# Shaping a minibinder against a bacterial sulfotransferase

The target is a sulfotransferase family protein from Gammaproteobacteria. The site in question is built mostly from helices and loops, and mixes aromatic, aliphatic, polar and charged side chains.

Target sequence: MTSKLTEVSTPPQAAMPKSTLANEQENKVFIIGLPRTGTTSVSVALLEQGLTVAHQAFTKQAFMLADAVSDAPCFSDYQQLDKLFPNAKFVYLDRPLDKWLPSMQMLLGRMLVHLDKDKGRFHPVMKRSFNHCFDIWQVEDVFDEAHLTACYQRHQQQVMSYFAGRDDFISIDISVTGSLAKLLQFIDLAKPDTAEFRQLQYPQLQSQPQNFPQLNFPQLNFPQLNTGRNVASWDEYKHPNKISANASGPDKRKFFDYRL

The starting minibinder, 82 residues long: MLDEEYSEEVQKVIDEIEEFWRKNFDAENFFEELDKLFEKLEKAMAKSEEWKEFKKEHPGVPDNAKALQGITDGEVFIEFKP

The predicted pose of the binder on its target:
Amino acid sequence: MTSKLTEVSTPPQAAMPKSTLANEQENKVFIIGLPRTGTTSVSVALLEQGLTVAHQAFTKQAFMLADAVSDAPCFSDYQQLDKLFPNAKFVYLDRPLDKWLPSMQMLLGRMLVHLDKDKGRFHPVMKRSFNHCFDIWQVEDVFDEAHLTACYQRHQQQVMSYFAGRDDFISIDISVTGSLAKLLQFIDLAKPDTAEFRQLQYPQLQSQPQNFPQLNFPQLNFPQLNTGRNVASWDEYKHPNKISANASGPDKRKFFDYRL
Amino acid sequence: MLDEEYSEEVQKVIDEIEEFWRKNFDAENFFEELDKLFEKLEKAMAKSEEWKEFKKEHPGVPDNAKALQGITDGEVFIEFKP
């Protein structure tokens, strides 16, 4: 009998109004920064906010299960994802080029053998996503500084052009104080059943266990632990809300049909 | 149908690959040993009922075709493609 019931069935704790918003549309969050812009740190922060997170996603099911997806294929496929998930929000990670270059060179040094078109063991979606952005299969020297600079600038320019003027896009630099709070305000997601944990977050109760960084306080920075090392550091981080990049579902492990 | 229903022999090799990846990622022989494990997976997959059923449903697939298989982010993937 909801038509005439104007009664407040919700406790005055408005911190829970987001629980009903969870069924509005799974407002996906896509983290579309290039590798080495802090995608692992952001993914960990979102896990600790109670979201389900896939750091990389190569199946339809991974996208369906995750509240947030980061890294491949988001940095290459953001236009196609925008069409597939019209209520999604997009987060660009803006790392200064002079910091990004050496980190990206180090990553490629470890990954390149797996990115080979024919013999590489990485998922085909990952391989083609890296190739799309960095010309892995054709460039003479993928480590060349001028080449990587051009790739970084092209990706940034294309992202900024595509999202120009949109309210569902934000750019952050995770090394800047307040960037986590800015992200959390932008995504405006309800906390799941950790509301009791969130209730303990008001100022007088900031004595929560140190195992969880205090990521929802405006002055908190993203985690600076070794969680952001290379590819293996995400695998080493344990959390019940991690979504497998290869999650299987009704369509098994198929990916979407679109083309880049 | 459901990927969690791999035959016991296939799942055992999957588990072996994932454990190797976690423990040995920085090892000097990493890729050579990883390739040997994937050869083992290919052999197990070729005998599996799930692969045989897939080929019956897709007669255009060559007799010597192999499932697409690899590892990303510490997790083995196997995809049957026509």

Nothing here comes from an assay: every structure and every effect on binding is a model's prediction. Each mutant carries one substitution in the binder and is compared with the template, meaning the best design so far.

## The binder's strands and first helix

Q: Is E75P a predicted gain, a loss or neutral for binding?

A: A loss. On the binder's second strand, E75 rests against the target's S244 and hydrogen-bonds to it. The mutant cannot be placed reliably on the target. Proline has no side-chain group to make that bond, and it may also distort the strand.

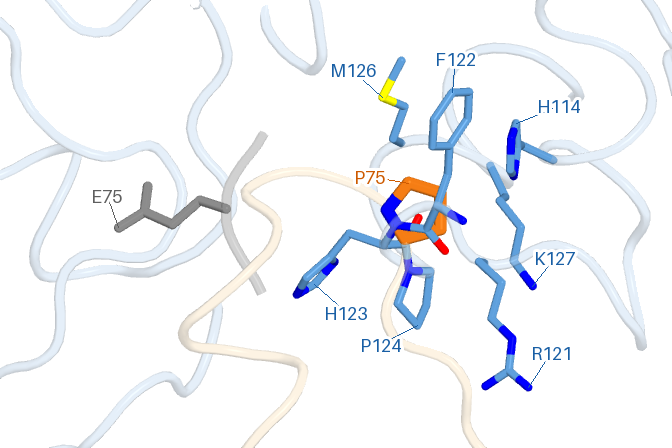
E75P overlaid on the template's pose, with the old side chain gray, the new one orange, and target residues including F122, H123 and P124 blue. Each close-up shows one of several predicted models, with close polar atoms joined by dashes; the description keeps to bonds found in a majority of the models.

Q: Does R22E improve predicted binding?

A: No, it is a regression. R22, in the binder's first helix, only grazes the target's D235, and the mutant's position is uncertain. A negative charge near that aspartate could turn a mild attraction into repulsion.

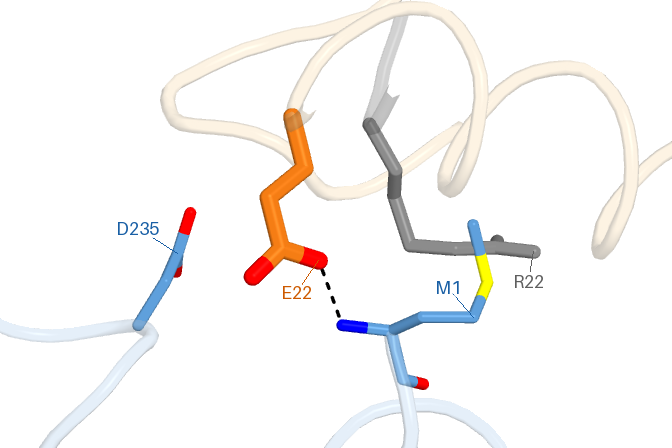
R22E with the target's M1 and D235.

Q: Is modelled binding impaired by I71D?

A: Yes, it is. I71, on the binder's first strand, makes a backbone-to-backbone hydrogen bond with the target's R121. No dependable pose emerges for the mutant. Aspartate has the same backbone atoms but favors strands less, so it may unsettle the geometry behind that bond.

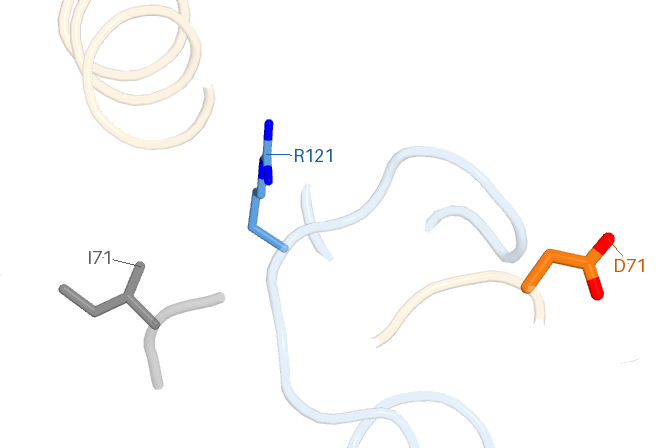
I71D overlaid on the template's pose, with the target's R121.

Q: Would one expect T72W to bind less well than the template?

A: Yes, weaker binding is expected. T72, also on the first strand, nestles against the target's F58, F122 and M126 and hydrogen-bonds to the backbone of H123. The mutant has no clear placement. Tryptophan lacks the hydroxyl and is probably too bulky here.

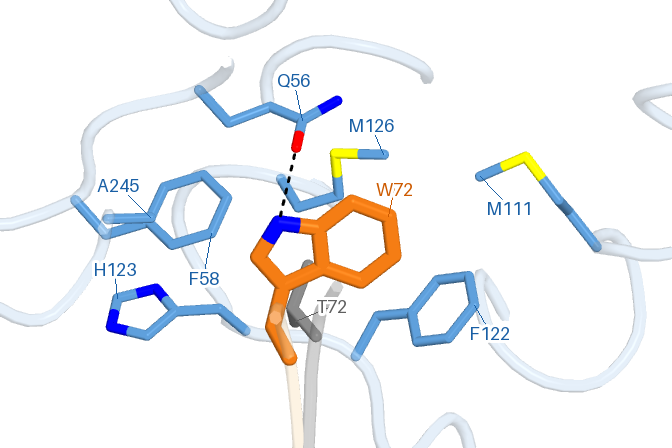
T72W among the target's F58, F122, H123 and M126.

Q: How does I78A compare with the template in predicted affinity?

A: It falls short. I78, on the second strand, merely brushes the target's R253, and the mutant's pose is unresolved, so the contacts do not explain the loss.

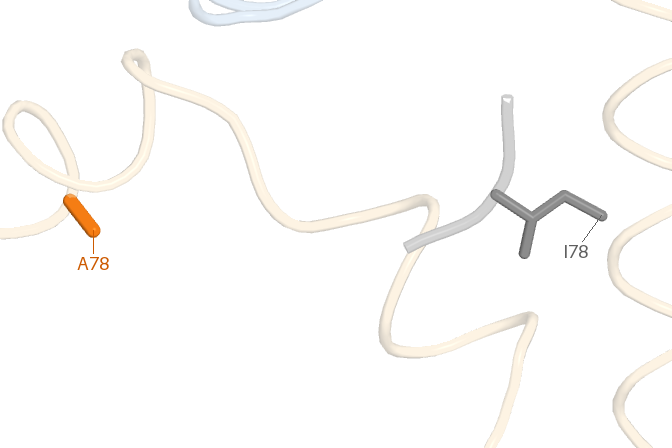
I78A overlaid on the template's pose, with no target residue near enough to draw.

Q: Which word fits the predicted binding of V76Y, stronger or weaker?

A: Neither; it is about equal. V76, on the same strand, hardly reaches the target's N246. A marginal position may tolerate a larger ring, though the mutant's placement is doubtful. The starting design remains the template.

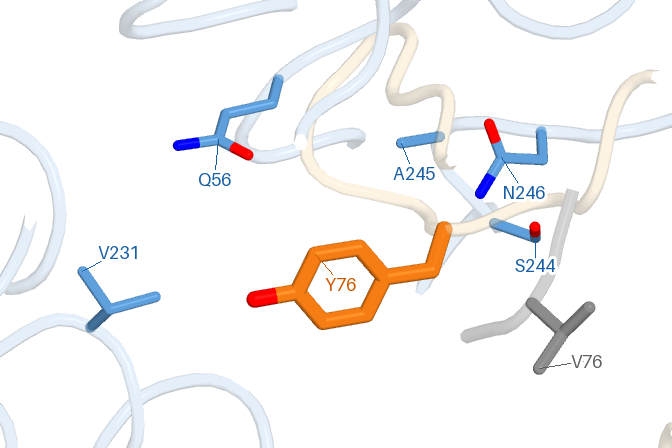
V76Y overlaid on the template's pose, with the target's S244, A245 and N246.

## The loop between the strands, and its neighbors

Q: Gain, loss or neutral: what is the prediction for D73R?

A: A gain. In the binder's loop, D73 only skims the target's H55, Q56, W234 and D235. R73 lies against H55, Q56, V231 and W234, hydrogen-bonds to the V231 backbone and forms a salt bridge with D235. Elsewhere, the binder's F30 picks up contact with the target's H114.

Arginine seems to supply both the reach to cover this patch and a charge that complements the target's aspartate. D73R is carried forward in the template.

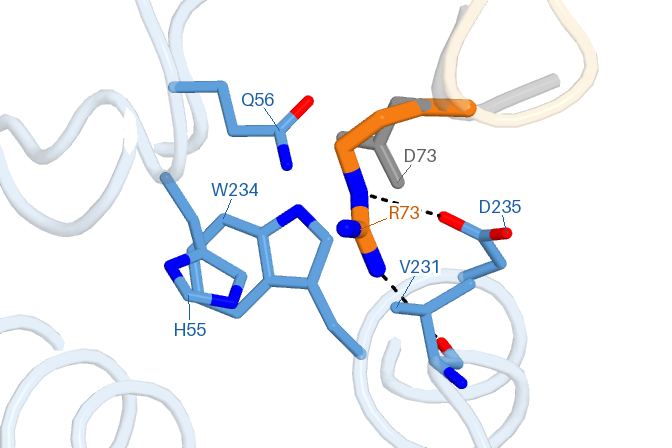
D73R with the target's H55, Q56, V231, W234 and D235.

Q: Does R73I represent an improvement in computed binding?

A: No, a large regression, and the mutant finds no trustworthy pose. Short, nonpolar isoleucine cannot reproduce arginine's salt bridge to the target's D235 or its hydrogen bond to V231. Hydrophobic bulk alone appears insufficient at this position.

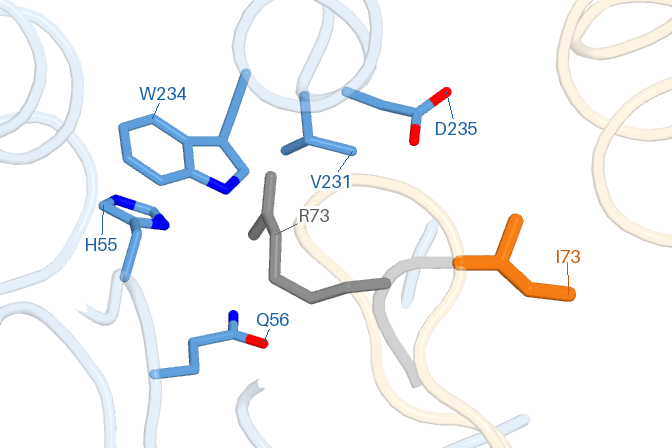
R73I with the target's H55, Q56, V231, W234 and D235.

Q: Does E75D impair predicted binding?

A: Yes, it does. D75 keeps the hydrogen bond to the target's S244, but the binder shifts, and its R73 gains a hydrogen bond to the target's H55. Aspartate is one carbon shorter than glutamate, so holding on to S244 may pull the binder into a less favorable position.

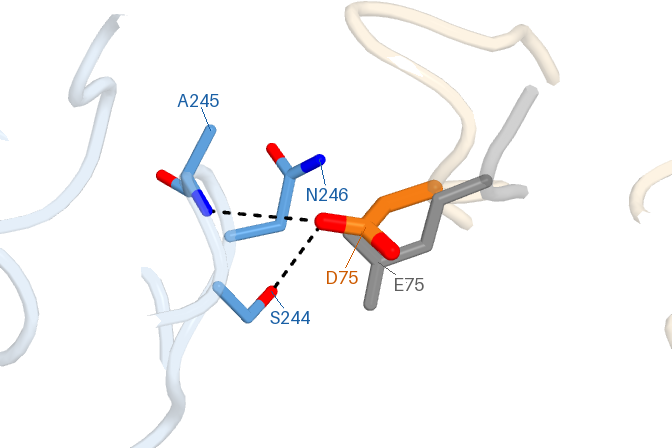
E75D with the target's S244, A245 and N246.

Q: Should we anticipate weaker binding from T72Q than from the template?

A: Yes, far weaker binding is predicted. The template's T72 sits against the target's F58 and M126 while bonding to the H123 backbone; the mutant cannot be positioned with confidence. Glutamine is polar too, but longer and more flexible. Together with T72W, this suggests a snug site suited to a small, branched side chain.

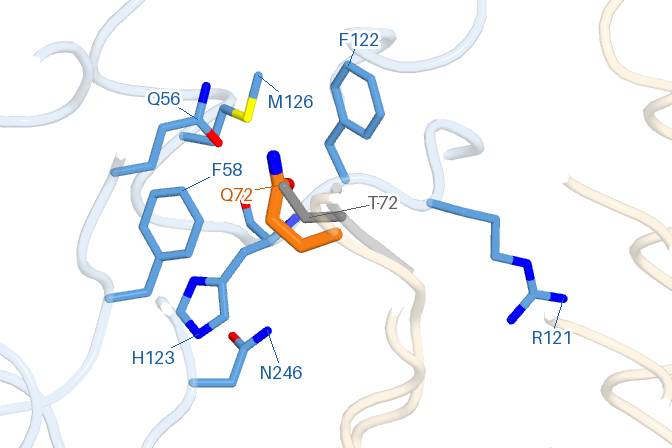
T72Q overlaid on the template's pose, with the target's F58, F122, H123 and M126.

Q: Where does E79K stand against the template in modelled affinity?

A: It falls behind. E79, on the second strand, makes only glancing contact with the target's R253, and the mutant's pose is uncertain. Lysine would bring a positive charge toward that arginine, so repulsion is a plausible cause.

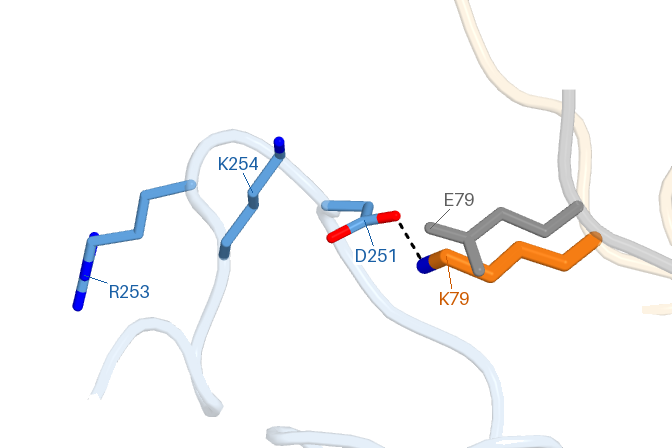
E79K with the target's D251, R253 and K254.

## The target's H114 helix and H55 patch

Q: Stronger or weaker: which describes the predicted binding of F31V?

A: Stronger, by a wide margin. In the binder's second helix, F31 contacts the target's V113 and H114, whereas V31 contacts only V113. The binder's R73 also gains a hydrogen bond to the target's H55, although the same bond accompanies a loss in E75D.

The contacts alone do not account for so large a gain. Perhaps removing a bulky ring relieves crowding and lets the binder seat better. F31V joins D73R in the template.

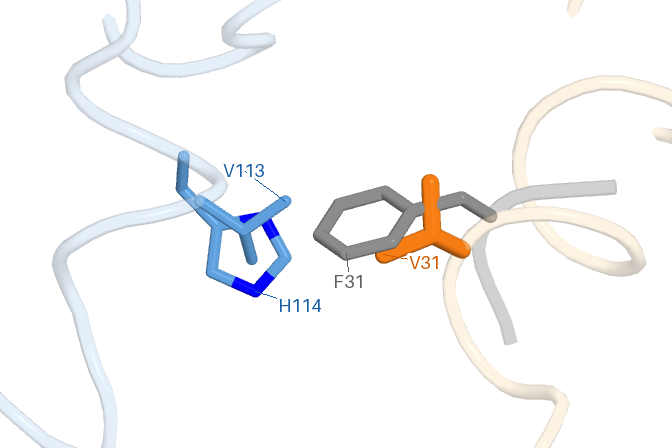
F31V with the target's V113 and H114.

Q: Does R73H count as a gain, a loss or neutral for computed binding?

A: A loss. In this template, R73 hydrogen-bonds to the target's H55, lies against H55, Q56, W234 and A245, and pairs with D235. H73 still touches the first three and hydrogen-bonds to W234 and to both the side chain and backbone of H55. It gives up A245 and the salt bridge, however, which suggests that added hydrogen bonds do not replace arginine's charge and reach.

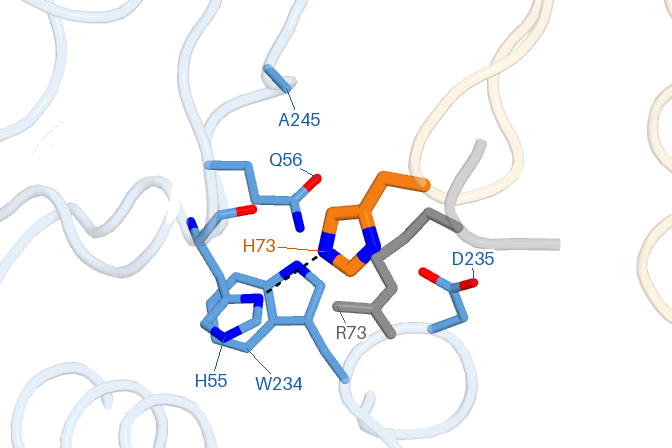
R73H with the target's H55, Q56, W234, D235 and A245.

Q: Is W21Y an improvement in predicted binding?

A: No, it is a step back. W21, in the first helix, presses against the target's H114 and F122, while Y21 scarcely reaches either. The binder's R73 also loses its hydrogen bond to the target's H55. Tryptophan's double ring probably fills a space that tyrosine cannot span.

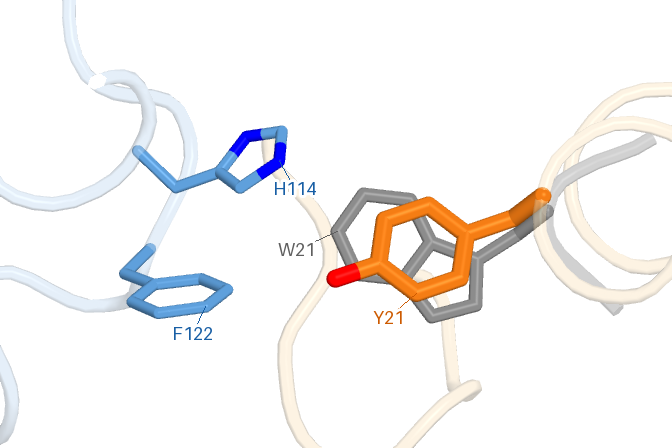
W21Y with the target's H114 and F122.

Q: Is computed binding impaired by F25L?

A: No, it is preserved. F25, in a binder loop, leans on the target's R110 and H114, whereas L25 makes no lasting target contact. The bond from the binder's R73 to the target's H55 disappears too, so neither that bond nor the ring's contacts seem essential. With no gain, the template keeps F25.

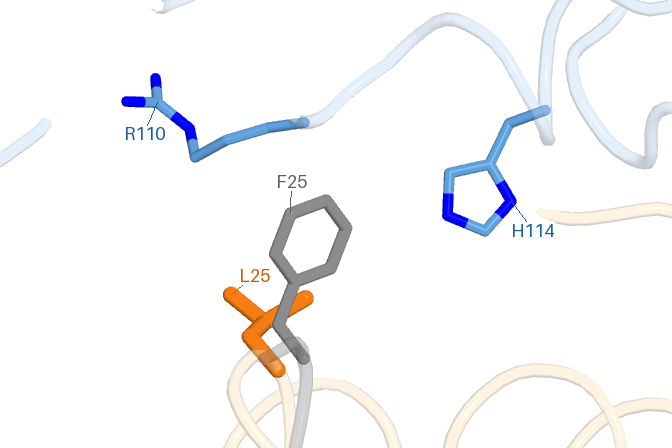
F25L with the target's R110 and H114.

## The whole interface

The best design combines D73R and F31V. It is predicted to bind far better than the start, and its interface is modelled with confidence.

Final sequence: MLDEEYSEEVQKVIDEIEEFWRKNFDAENFVEELDKLFEKLEKAMAKSEEWKEFKKEHPGVPDNAKALQGITRGEVFIEFKP

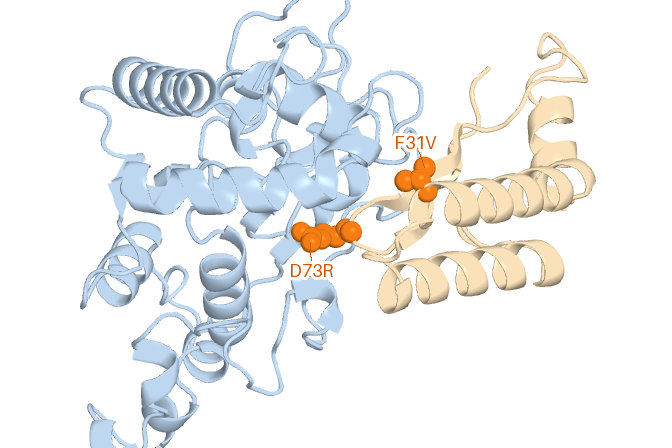
The final complex, with the target pale blue, the binder pale orange, and the substituted side chains V31 and R73 as orange spheres.

The predictions favor a binder anchored by its two strands and the loop between them. That means strand-friendly isoleucine at 71 to pair with the target's R121 backbone, compact threonine at 72 beside F58 and M126, long, positive arginine at 73 to reach D235, and glutamate at 75 for S244.

On the binder's helices, they favor a broad tryptophan at 21 against the target's H114 and F122, and valine over phenylalanine at 31 beside V113. The binder's D26 and D35 form salt bridges with the target's R110 and R121, though no mutant tests them. Binder positions 25 and 76 each tolerate the one substitution tried.

The predictions argue against larger side chains at 72, aspartate at 71, shorter residues lacking a firm positive charge at 73, and proline or aspartate at 75. They also disfavor trimming 21 or 78 and reversing the charge at 22 or 79, so even a residue that hardly meets the target can be worth keeping.